A tyrosine in a surface loop marks this site on eukaryotic cytoplasmic aspartate--tRNA ligase, the enzyme that attaches aspartate to its tRNA. The binder is a 63-residue miniprotein. Every structure and binding outcome described here is computed, and none is measured.

Target sequence: MLPLLIDDAARPEHEVGDGLSTVNQDVRLDNRILDLRTSTNQAIFKLEAGVVHVYRRSLERRGFVEIHTPKIIPAASEGGANVFEVSYFKGSAYLAQSPQFYKQMAIAADFDRVFTIGSVFRAEDSNTHRHLCEFIGLDFEMAFNYHYHEVLDVIGELFVELFKGLQQEYADEIKTIDRQFPCEPFRFLEPSLRINFSEGVQLLRDNGVEMGDEEDLSTANEKLLGKIIRQKYDTDFYILDKFPLAVRPFYTMPDPDNPKYSNSYDLFMRGEEIMSGAQRVHDPEFLIERIKHLGIGNESYSYKKSLIFSISIPFTCKLDPNKMKSYIDSFRYGAPPHAGGGIGLERVTMLFLGLNNIRKTSLFPRDPKRVSP

Starting binder: MKIVVLQTPHNKLLYFLDGKAIGSDRGLKIIKQNKDQPIELIKDGEPTLITYEEFMEHYEKLR

Backbone model:
């Protein structure tokens, strides 16, 4: 006898009752191989493969080179909290929380436009609907000459092509999934909506939220802003630009015209973040100053909590220049201005399909309570 | 004071001041503040000494 009934696992919520039941998430995940046999799950993971396919195709057409960065790295490159340490011969190494340093070193090596598809690891001790300890990052970095909005334009086009590609090429999968998990179709604008962080704060204030000008968005406020944006602009997707500098990592370029803000951005689907990015500091002396400022006097340093870029920068020796020597030295050889970001594959798929838990789009999820199957 | 601009094969501009790499924002600022200083532009491995006006025309053509 099988420990999970496929008919129960495939049952839409509206058909539950009269002796017909469904399967809770823990039972599905404990018996994941059987759970995956449903036509709904087959369709979900085919569509997720489609996200990767359209992402790769779109960037390759724009002259991006696919690279593969190491996942075993010498230091917690983006902060010491939420990192997995591994034994490495006579010492220790760490599982990469992102490919951040390596994609930037590739730009400094004159690869010009790079992207990667690969695992990232976070020792996140929260078990929410949107967090995993291991997930697939869709990361890219692009050199530019004039303004980082050259990169934001590429990002906006990428997502429009992604949404169109999924709707056109995976229509049958969307129908199959909708039968078990009904959802309003994903709405997006062409060109993509882009607003400044300060405009987002004003929209929240107009709807009764009390917050400071430079205060980071809470998860609740991100969700509310997504509802306001959907109602005002009829879009589930938007770009929030010009975040406060104080809430971004040390490598984030300040806005030269308004230095309390930065040349950084987050992207949202259905009120949840799917991408974080920025123009990077490429001046080696300024980069060292940023590291020292954050390492010496940064008792109040905040990190942005996100699926892709969610690290804690410790206020101690974790920003040791000796452990980042290769990264810092790459800019001493000359580097162009560049920008990029990191996208969470599982989260994009979850939010495109309007699913309520990221574990529905992770084939074998890893979280604080699960290291198997 | 020696300003060198290296153009990569991908038409990106790398800035150097007195032999040290600097960021593009700082490089442009220094060039604009020192319009009487010649700029050494290295393109395809060939150095050329150009004026501020020649550099800005070249820079705008790379858009």
């Amino acid at each position: 006898m099988l420990p999970l009934l496929i008919d129960d696992a495939a049952r839409p919520e509206h058909e539950v009752g009269d002796g017909l039941s469904t399967v809770n998430q823990d039972v599905r995940l404990d018996n994941r191989i059987l759970d995956l046999r449903t036509s709904t799950n087959q369709a979900i993971f085919k569509l997720e493969a489609g996200v990767v396919h359209v992402y790769r195709r779109s960037l390759e057409r724009r002259g991006f080179v696919e690279i593969h960065t190491p996942k075993i790295i010498p230091a917690a490159s983006e902060g010491g909290a939420n990192v997995f340490e591994v034994s490495y011969f006579k010492g220790s190494a760490y599982l990469a929380q992102s490919p951040q340093f390596y994609k930037q070193m590739a730009i400094a090596a004159d690869f010009d436009r790079v992207f990667t598809i690969g695992s990232v690891f976070r020792a996140e001790d929260s078990n929410t609907h949107r967090h995993l300890c291991e997930f697939i990052g869709l990361d890219f970095e692009m050199a530019f000459n004039y303004h980082y909005h050259e990169v934001l334009d590429v990002i906006g086009e990428l997502f429009v092509e992604l949404f169109k590609g999924l709707q056109q090429e995976y229509a049958d999968e969307i129908k199959t999934i909708d039968r078990q998990f009904p959802c309003e179709p994903f709405r997006f604008l062409e060109p993509s909506l882009r607003i400044n962080f300060s405009e987002g704060v004003q929209l929240l204030r107009d709807n009764g939220v009390e917050m400071g000008d430079e205060e980071d968005l809470s998860t609740a406020n991100e969700k509310l802003l997504g509802k306001i944006i959907r109602q005002k602009y009829d879009t589930d997707f938007y770009i929030l630009d010009k975040f406060p500098l104080a809430v971004r990592p040390f490598y984030t370029m300040p806005d030269p015209d308004n230095p309390k803000y930065s040349n950084s951005y987050d992207l949202f689907m259905r009120g949840e973040e799917i991408m974080s990015g920025a123009q990077r500091v490429h001046d080696p002396e300024f980069l060292i100053e940023r590291i020292k400022h954050l390492g010496i006097g940064n008792e109040s340093y905040s990190y942005k909590k996100s699926l892709i870029f969610s690290i804690s920068i410790p206020f101690t020796c974790k920003l040791d220049p000796n452990k980042m020597k290769s990264y810092i030295d790459s800019f001493r050889y000359g580097a162009p201005p560049h920008a990029g970001g990191g996208i969470g594959l599982e989260r994009v798929t979850m939010l495109f399909l309007g699913l309520n838990n990221i574990r529905k789009t992770s084939l074998f999820p890893r979280d604080p309570k699960r290291v198997s199957p | 004071m020696k300003i060198v601009v290296l153009q990569t094969p991908h038409n990106k501009l790398l800035y150097f001041l007195d032999g040290k790499a600097i960021g593009s924002d700082r490089g442009l600022k220094i060039i604009k503040q020192n319009k009487d200083q010649p700029i050494e532009l290295i393109k395809d491995g060939e150095p050329t000494l150009i004026t501020y006006e020649e550099f800005m025309e070249h820079y705008e053509k790379l858009r």

The tyrosine is the target's Tyr146, which meets the binder's second helix and tail. The binder's second strand runs past target Asp112, Ala143 to Asn145 and Tyr333 to Pro336, and the loop before it faces Asp110. Its first helix meets His282, Asp283 and Glu285. All mutations are in the binder, and each mutant is compared with the reference, the best design so far.

What does p.Thr8Lys do in the first strand?

Result: The mutant is predicted to bind much more weakly. Thr8 rests against target Asp110, and a lysine might seem a natural partner for that acid, but the mutant cannot be placed reliably on the target. The longer side chain may not fit where the compact threonine does.

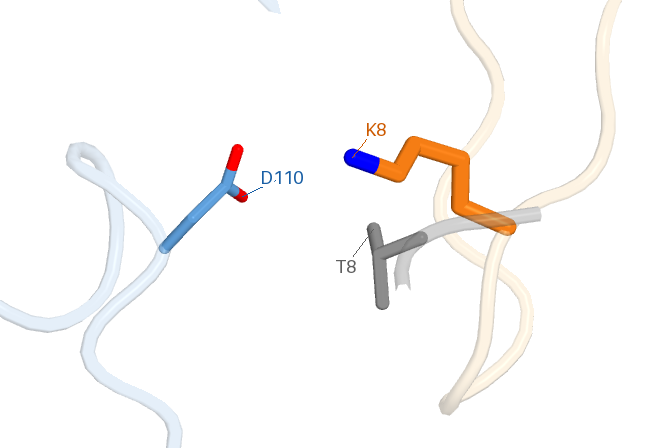
The p.Thr8Lys site beside target Asp110, with the old side chain gray, the new one orange and target residues blue. In every panel, a dashed line is a polar contact in that particular model; some don't hold up in repeat predictions, and the text doesn't count them.

How does p.His10Phe + p.Leu62Arg fare, changing a loop and the second helix?

Result: The modelled interface deteriorates sharply, and the mutant's position is uncertain. His10 hydrogen-bonds to target Asp110 and lies against Asp112, while Leu62 only grazes Asn145 and Tyr146. Phenylalanine cannot make that hydrogen bond and plausibly suits the acidic patch poorly, but Arg62 could also be responsible.

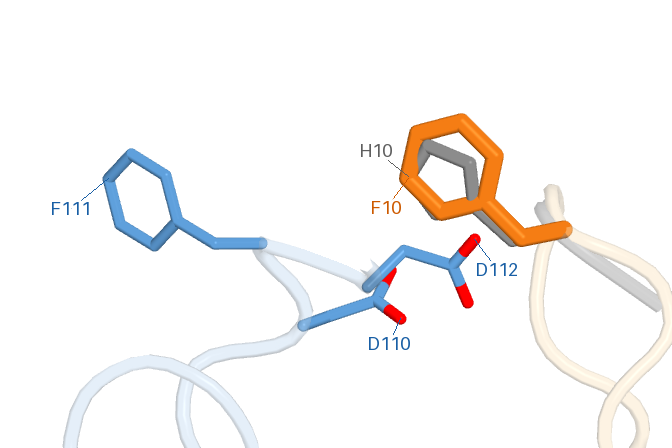
The p.His10Phe site, overlaid on the reference pose, with target Asp110, Phe111 and Asp112.

What happens with p.Leu62Phe in the second helix?

Result: Predicted binding is about the same. Phe62 settles against target Asn145 and Tyr146 and makes backbone hydrogen bonds to both. Binder Lys12 also gains contact with Asn145, but binder Asn11 loses its backbone bond to that residue, so gains and losses may cancel. The reference keeps leucine.

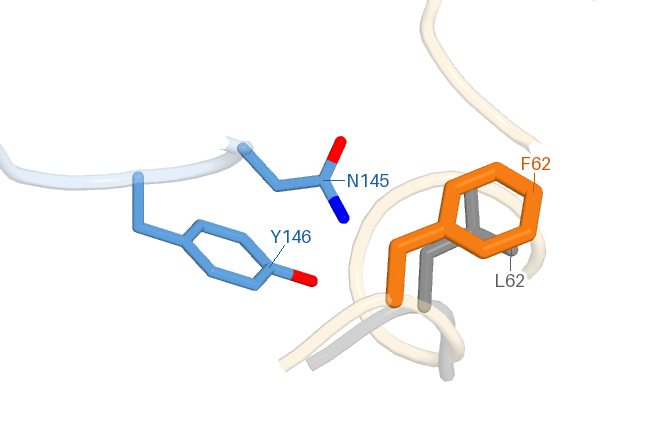
The p.Leu62Phe site with target Asn145 and Tyr146.

What is the effect of p.Asp25Asn + p.Glu60Leu, one in each helix?

Result: Much weaker binding is predicted, with no dependable placement of the binder. Asp25 only brushes target Met253, and Glu60 only brushes Tyr146, so the contacts do not explain the loss. Both mutations remove a negative charge, which might affect the binder's helices or its overall electrostatics.

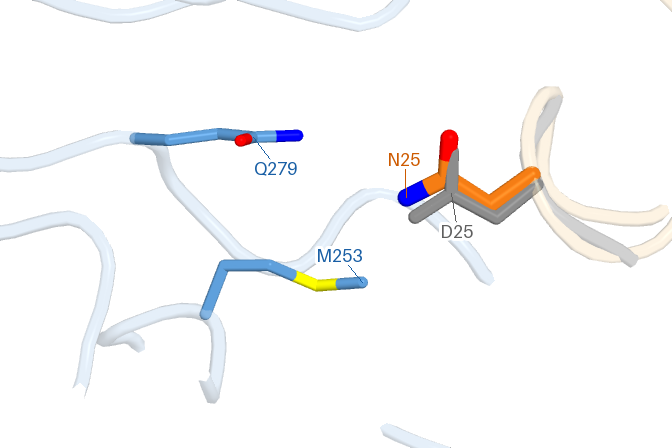
The p.Asp25Asn site, overlaid on the reference pose, with target Met253 and Gln279.

How does p.His10Asn affect the loop?

Result: The modelled interface is essentially unchanged. Asn10 hydrogen-bonds to the backbone of target Asp110 but gives up histidine's contact with Asp112. Nearby, binder Lys12 gains a hydrogen bond to Asn145 as Asn11 loses one, and the contacts of Lys12 with Phe144 and Phe16 with Gly334 disappear. A smaller polar residue seems acceptable, but His10 stays.

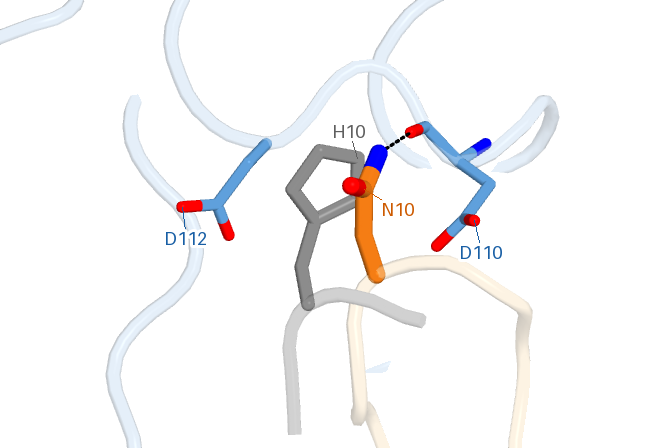
The p.His10Asn site with target Asp110 and Asp112.

What follows from p.Tyr59Arg in the second helix?

Result: The mutant is predicted to bind about as well as the reference. Like tyrosine, Arg59 lies against target Tyr146 and makes a backbone hydrogen bond to it, and binder Glu60 adds another. This contact apparently does not require an aromatic ring. Tyr59 is retained.

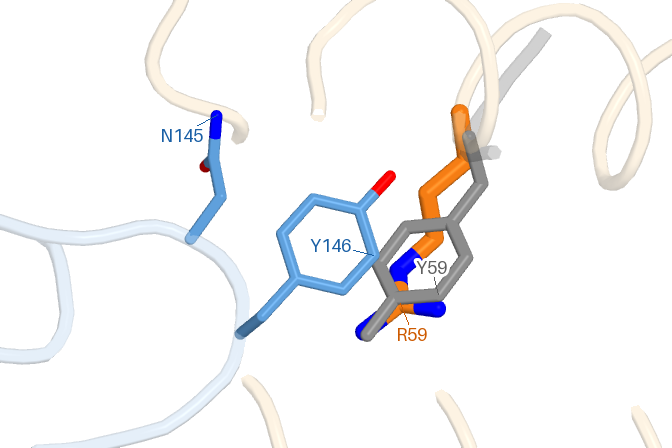
The p.Tyr59Arg site with target Asn145 and Tyr146.

What does p.Lys12Glu do in the second strand?

Result: The modelled interface deteriorates severely, leaving no trustworthy pose. Lys12 forms a salt bridge with target Asp112 and lies along Ala143, Phe144 and Pro336. Glutamate probably replaces that attraction with repulsion.

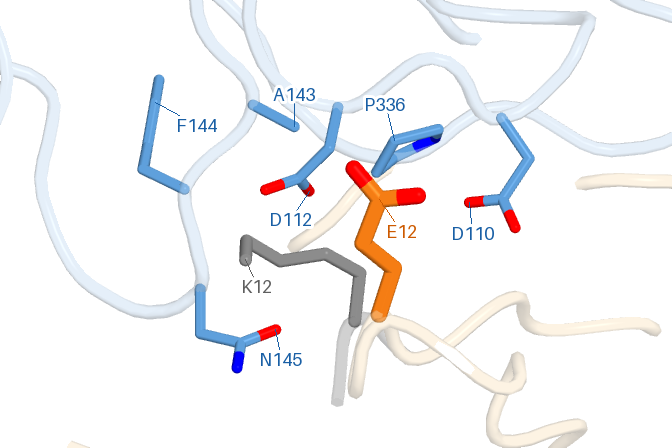
The p.Lys12Glu site, overlaid on the reference pose, with target Asp110, Asp112, Ala143, Phe144, Asn145 and Pro336.

And p.Phe16Trp, further along that strand?

Result: There is no appreciable change in predicted binding. Trp16 covers target Tyr333 and Gly334 just as phenylalanine does. The larger ring appears to fit without finding new partners, and Phe16 remains.

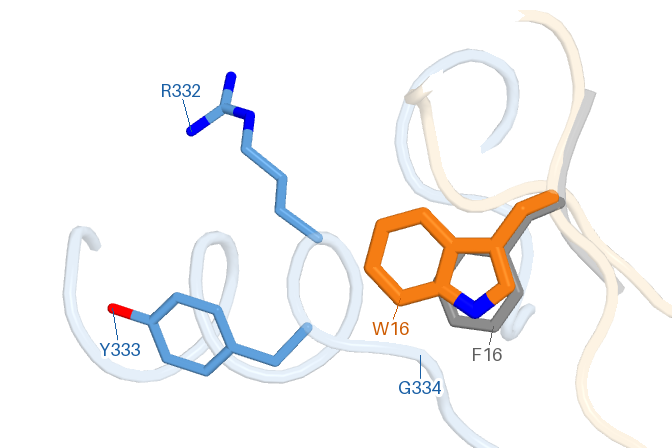
The p.Phe16Trp site with target Arg332, Tyr333 and Gly334.

How does p.Lys12Arg fare?

Result: This mutant is predicted to bind more tightly. Arg12 keeps the salt bridge to target Asp112 and the contacts with Ala143 and Pro336, and adds a hydrogen bond to the Ala143 backbone. Its broad guanidinium group can serve several acceptors at once, which seems to outweigh the nearby positive charge of target Arg113. The mutant becomes the reference.

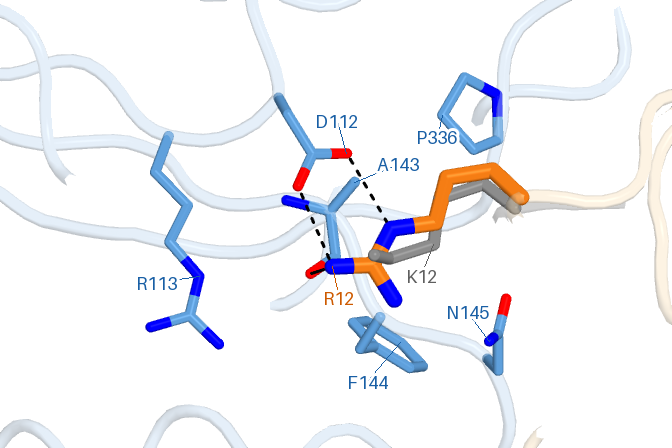
The p.Lys12Arg site with target Asp112, Arg113, Ala143, Phe144, Asn145 and Pro336.

What comes of p.Ile42Val in the third strand?

Result: The modelled interface holds level. Neither side chain makes lasting contact with the target, and the binder seems to tolerate losing a methyl group here. The reference keeps Ile42.

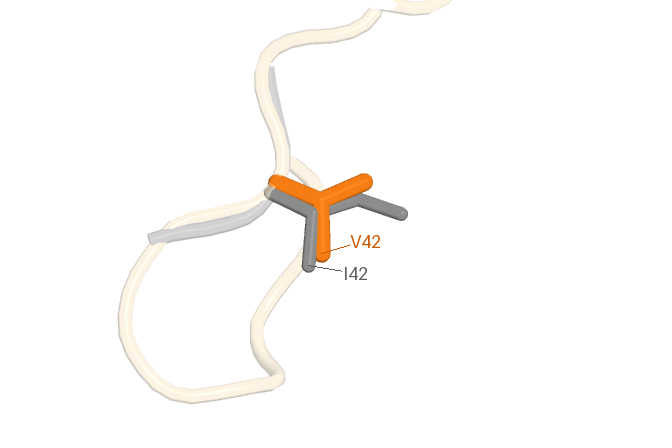
The p.Ile42Val site, with no target residue near enough to be drawn.

What about p.Pro9Arg + p.Lys61Ser, in the loop and the second helix?

Result: The modelled interface improves. Pro9 hardly reaches target Asp110, whereas Arg9 lies against it and forms a salt bridge, although binder His10 loses a hydrogen bond to that aspartate. Position 61 has no steady target contact before or after. The salt bridge is a plausible cause, but neither mutation is tested alone. Both enter the reference.

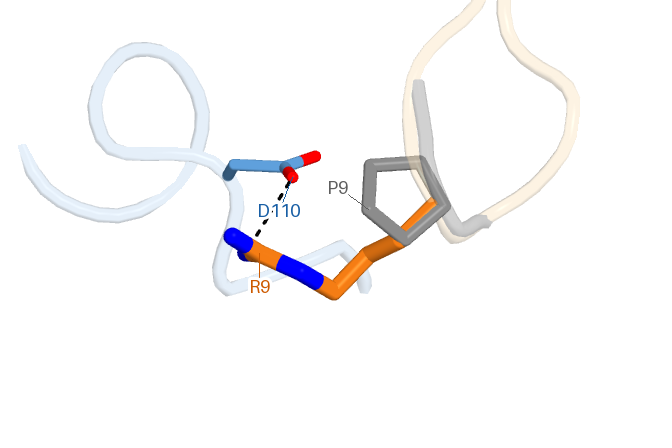
The p.Pro9Arg site with target Asp110.

What does p.His10Lys + p.Phe16Leu do to the loop and second strand?

Result: The pair is predicted to bind far more weakly. Lys10 keeps histidine's hydrogen bond to the target Asp110 backbone and its contact with Asp112, but no longer packs against Asp110, and binder Arg9 loses its salt bridge. Leu16 loses touch with Tyr333 and Gly334. Crowded positive charges, the missing ring or both could account for the decline.

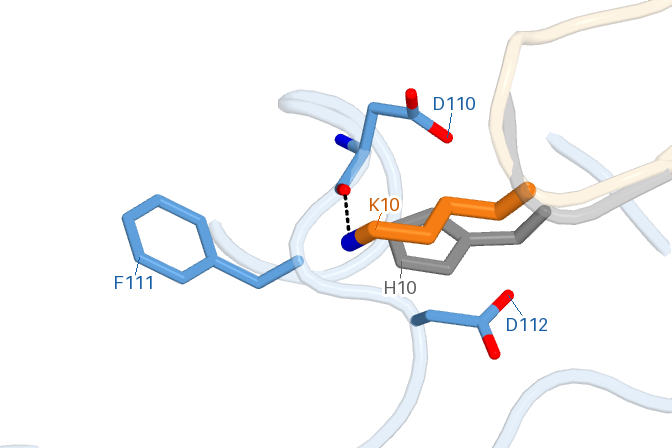
The p.His10Lys site with target Asp110, Phe111 and Asp112.

How does p.Arg12Lys + p.Phe16Leu compare, with both mutations in the second strand?

Result: The modelled interface deteriorates greatly. Lys12 still pairs with target Asp112 but lacks the hydrogen bond to Ala143, and Leu16 again fails to hold Tyr333 and Gly334. Lysine is already the less favored of the two bases here, so it probably contributes. The recurring loss at position 16 suggests that the ring matters too, although p.Phe16Leu is never tested alone.

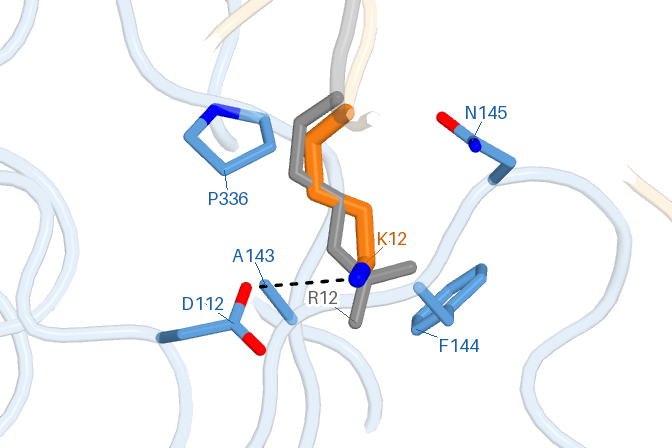
The p.Arg12Lys site with target Asp112, Ala143, Phe144, Asn145 and Pro336.

What does p.Leu62Phe do now that Arg9, Arg12 and Ser61 are present?

Result: Tighter binding is predicted, and the mutation is kept. Where leucine only skims the target, Phe62 packs against Tyr146 and makes a backbone hydrogen bond to it. Binder Asn11 keeps its bond to Asn145 this time, which may explain why a mutation that is neutral in the starting design helps here.

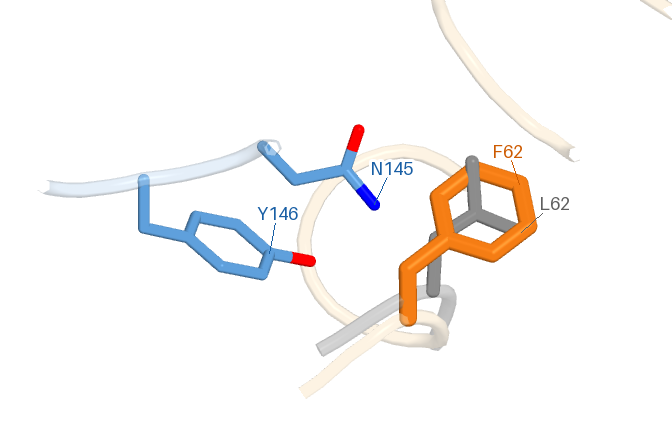
The p.Leu62Phe site with target Asn145 and Tyr146.

The best design overall carries p.Pro9Arg + p.Lys12Arg + p.Lys61Ser + p.Leu62Phe. It is predicted to bind much more tightly than the starting design, and its interface is modelled with confidence.

Final binder: MKIVVLQTRHNRLLYFLDGKAIGSDRGLKIIKQNKDQPIELIKDGEPTLITYEEFMEHYESFR

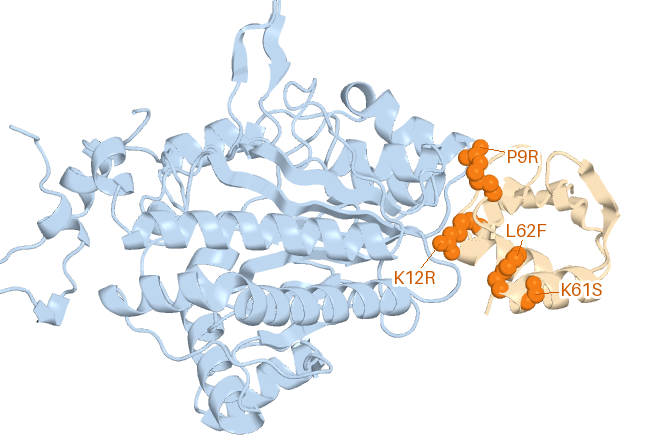
The whole final complex, with the target pale blue, the binder pale orange and side chains that differ from the start shown as orange spheres.

What does this target want from a binder?

The predictions favor positive charge in particular places: arginine at binder position 12, reaching target Asp112 and the Ala143 backbone, and probably arginine at 9, facing Asp110. Between them, position 10 suits a polar residue such as histidine or asparagine. Position 16 appears to need an aromatic ring, phenylalanine or tryptophan, over target Tyr333 and Gly334. Target Tyr146 accepts tyrosine or arginine at 59 and, in the final background, favors phenylalanine at 62.

Other binder contacts persist without being tested by mutation. Asn11 bonds to target Asn145, Leu14 covers Gly334 to Pro336, Ala21 meets Arg332, and Arg63 meets Tyr146. Gly23, Ser24 and Arg26 engage the stretch from His282 to Glu285.

The predictions argue against glutamate at 12 and lysine at 8, the latter showing that a nearby acid does not guarantee a home for positive charge. Leucine at 16, phenylalanine or lysine at 10, arginine at 62, asparagine at 25 and leucine at 60 also call for caution, although each appears only alongside another mutation.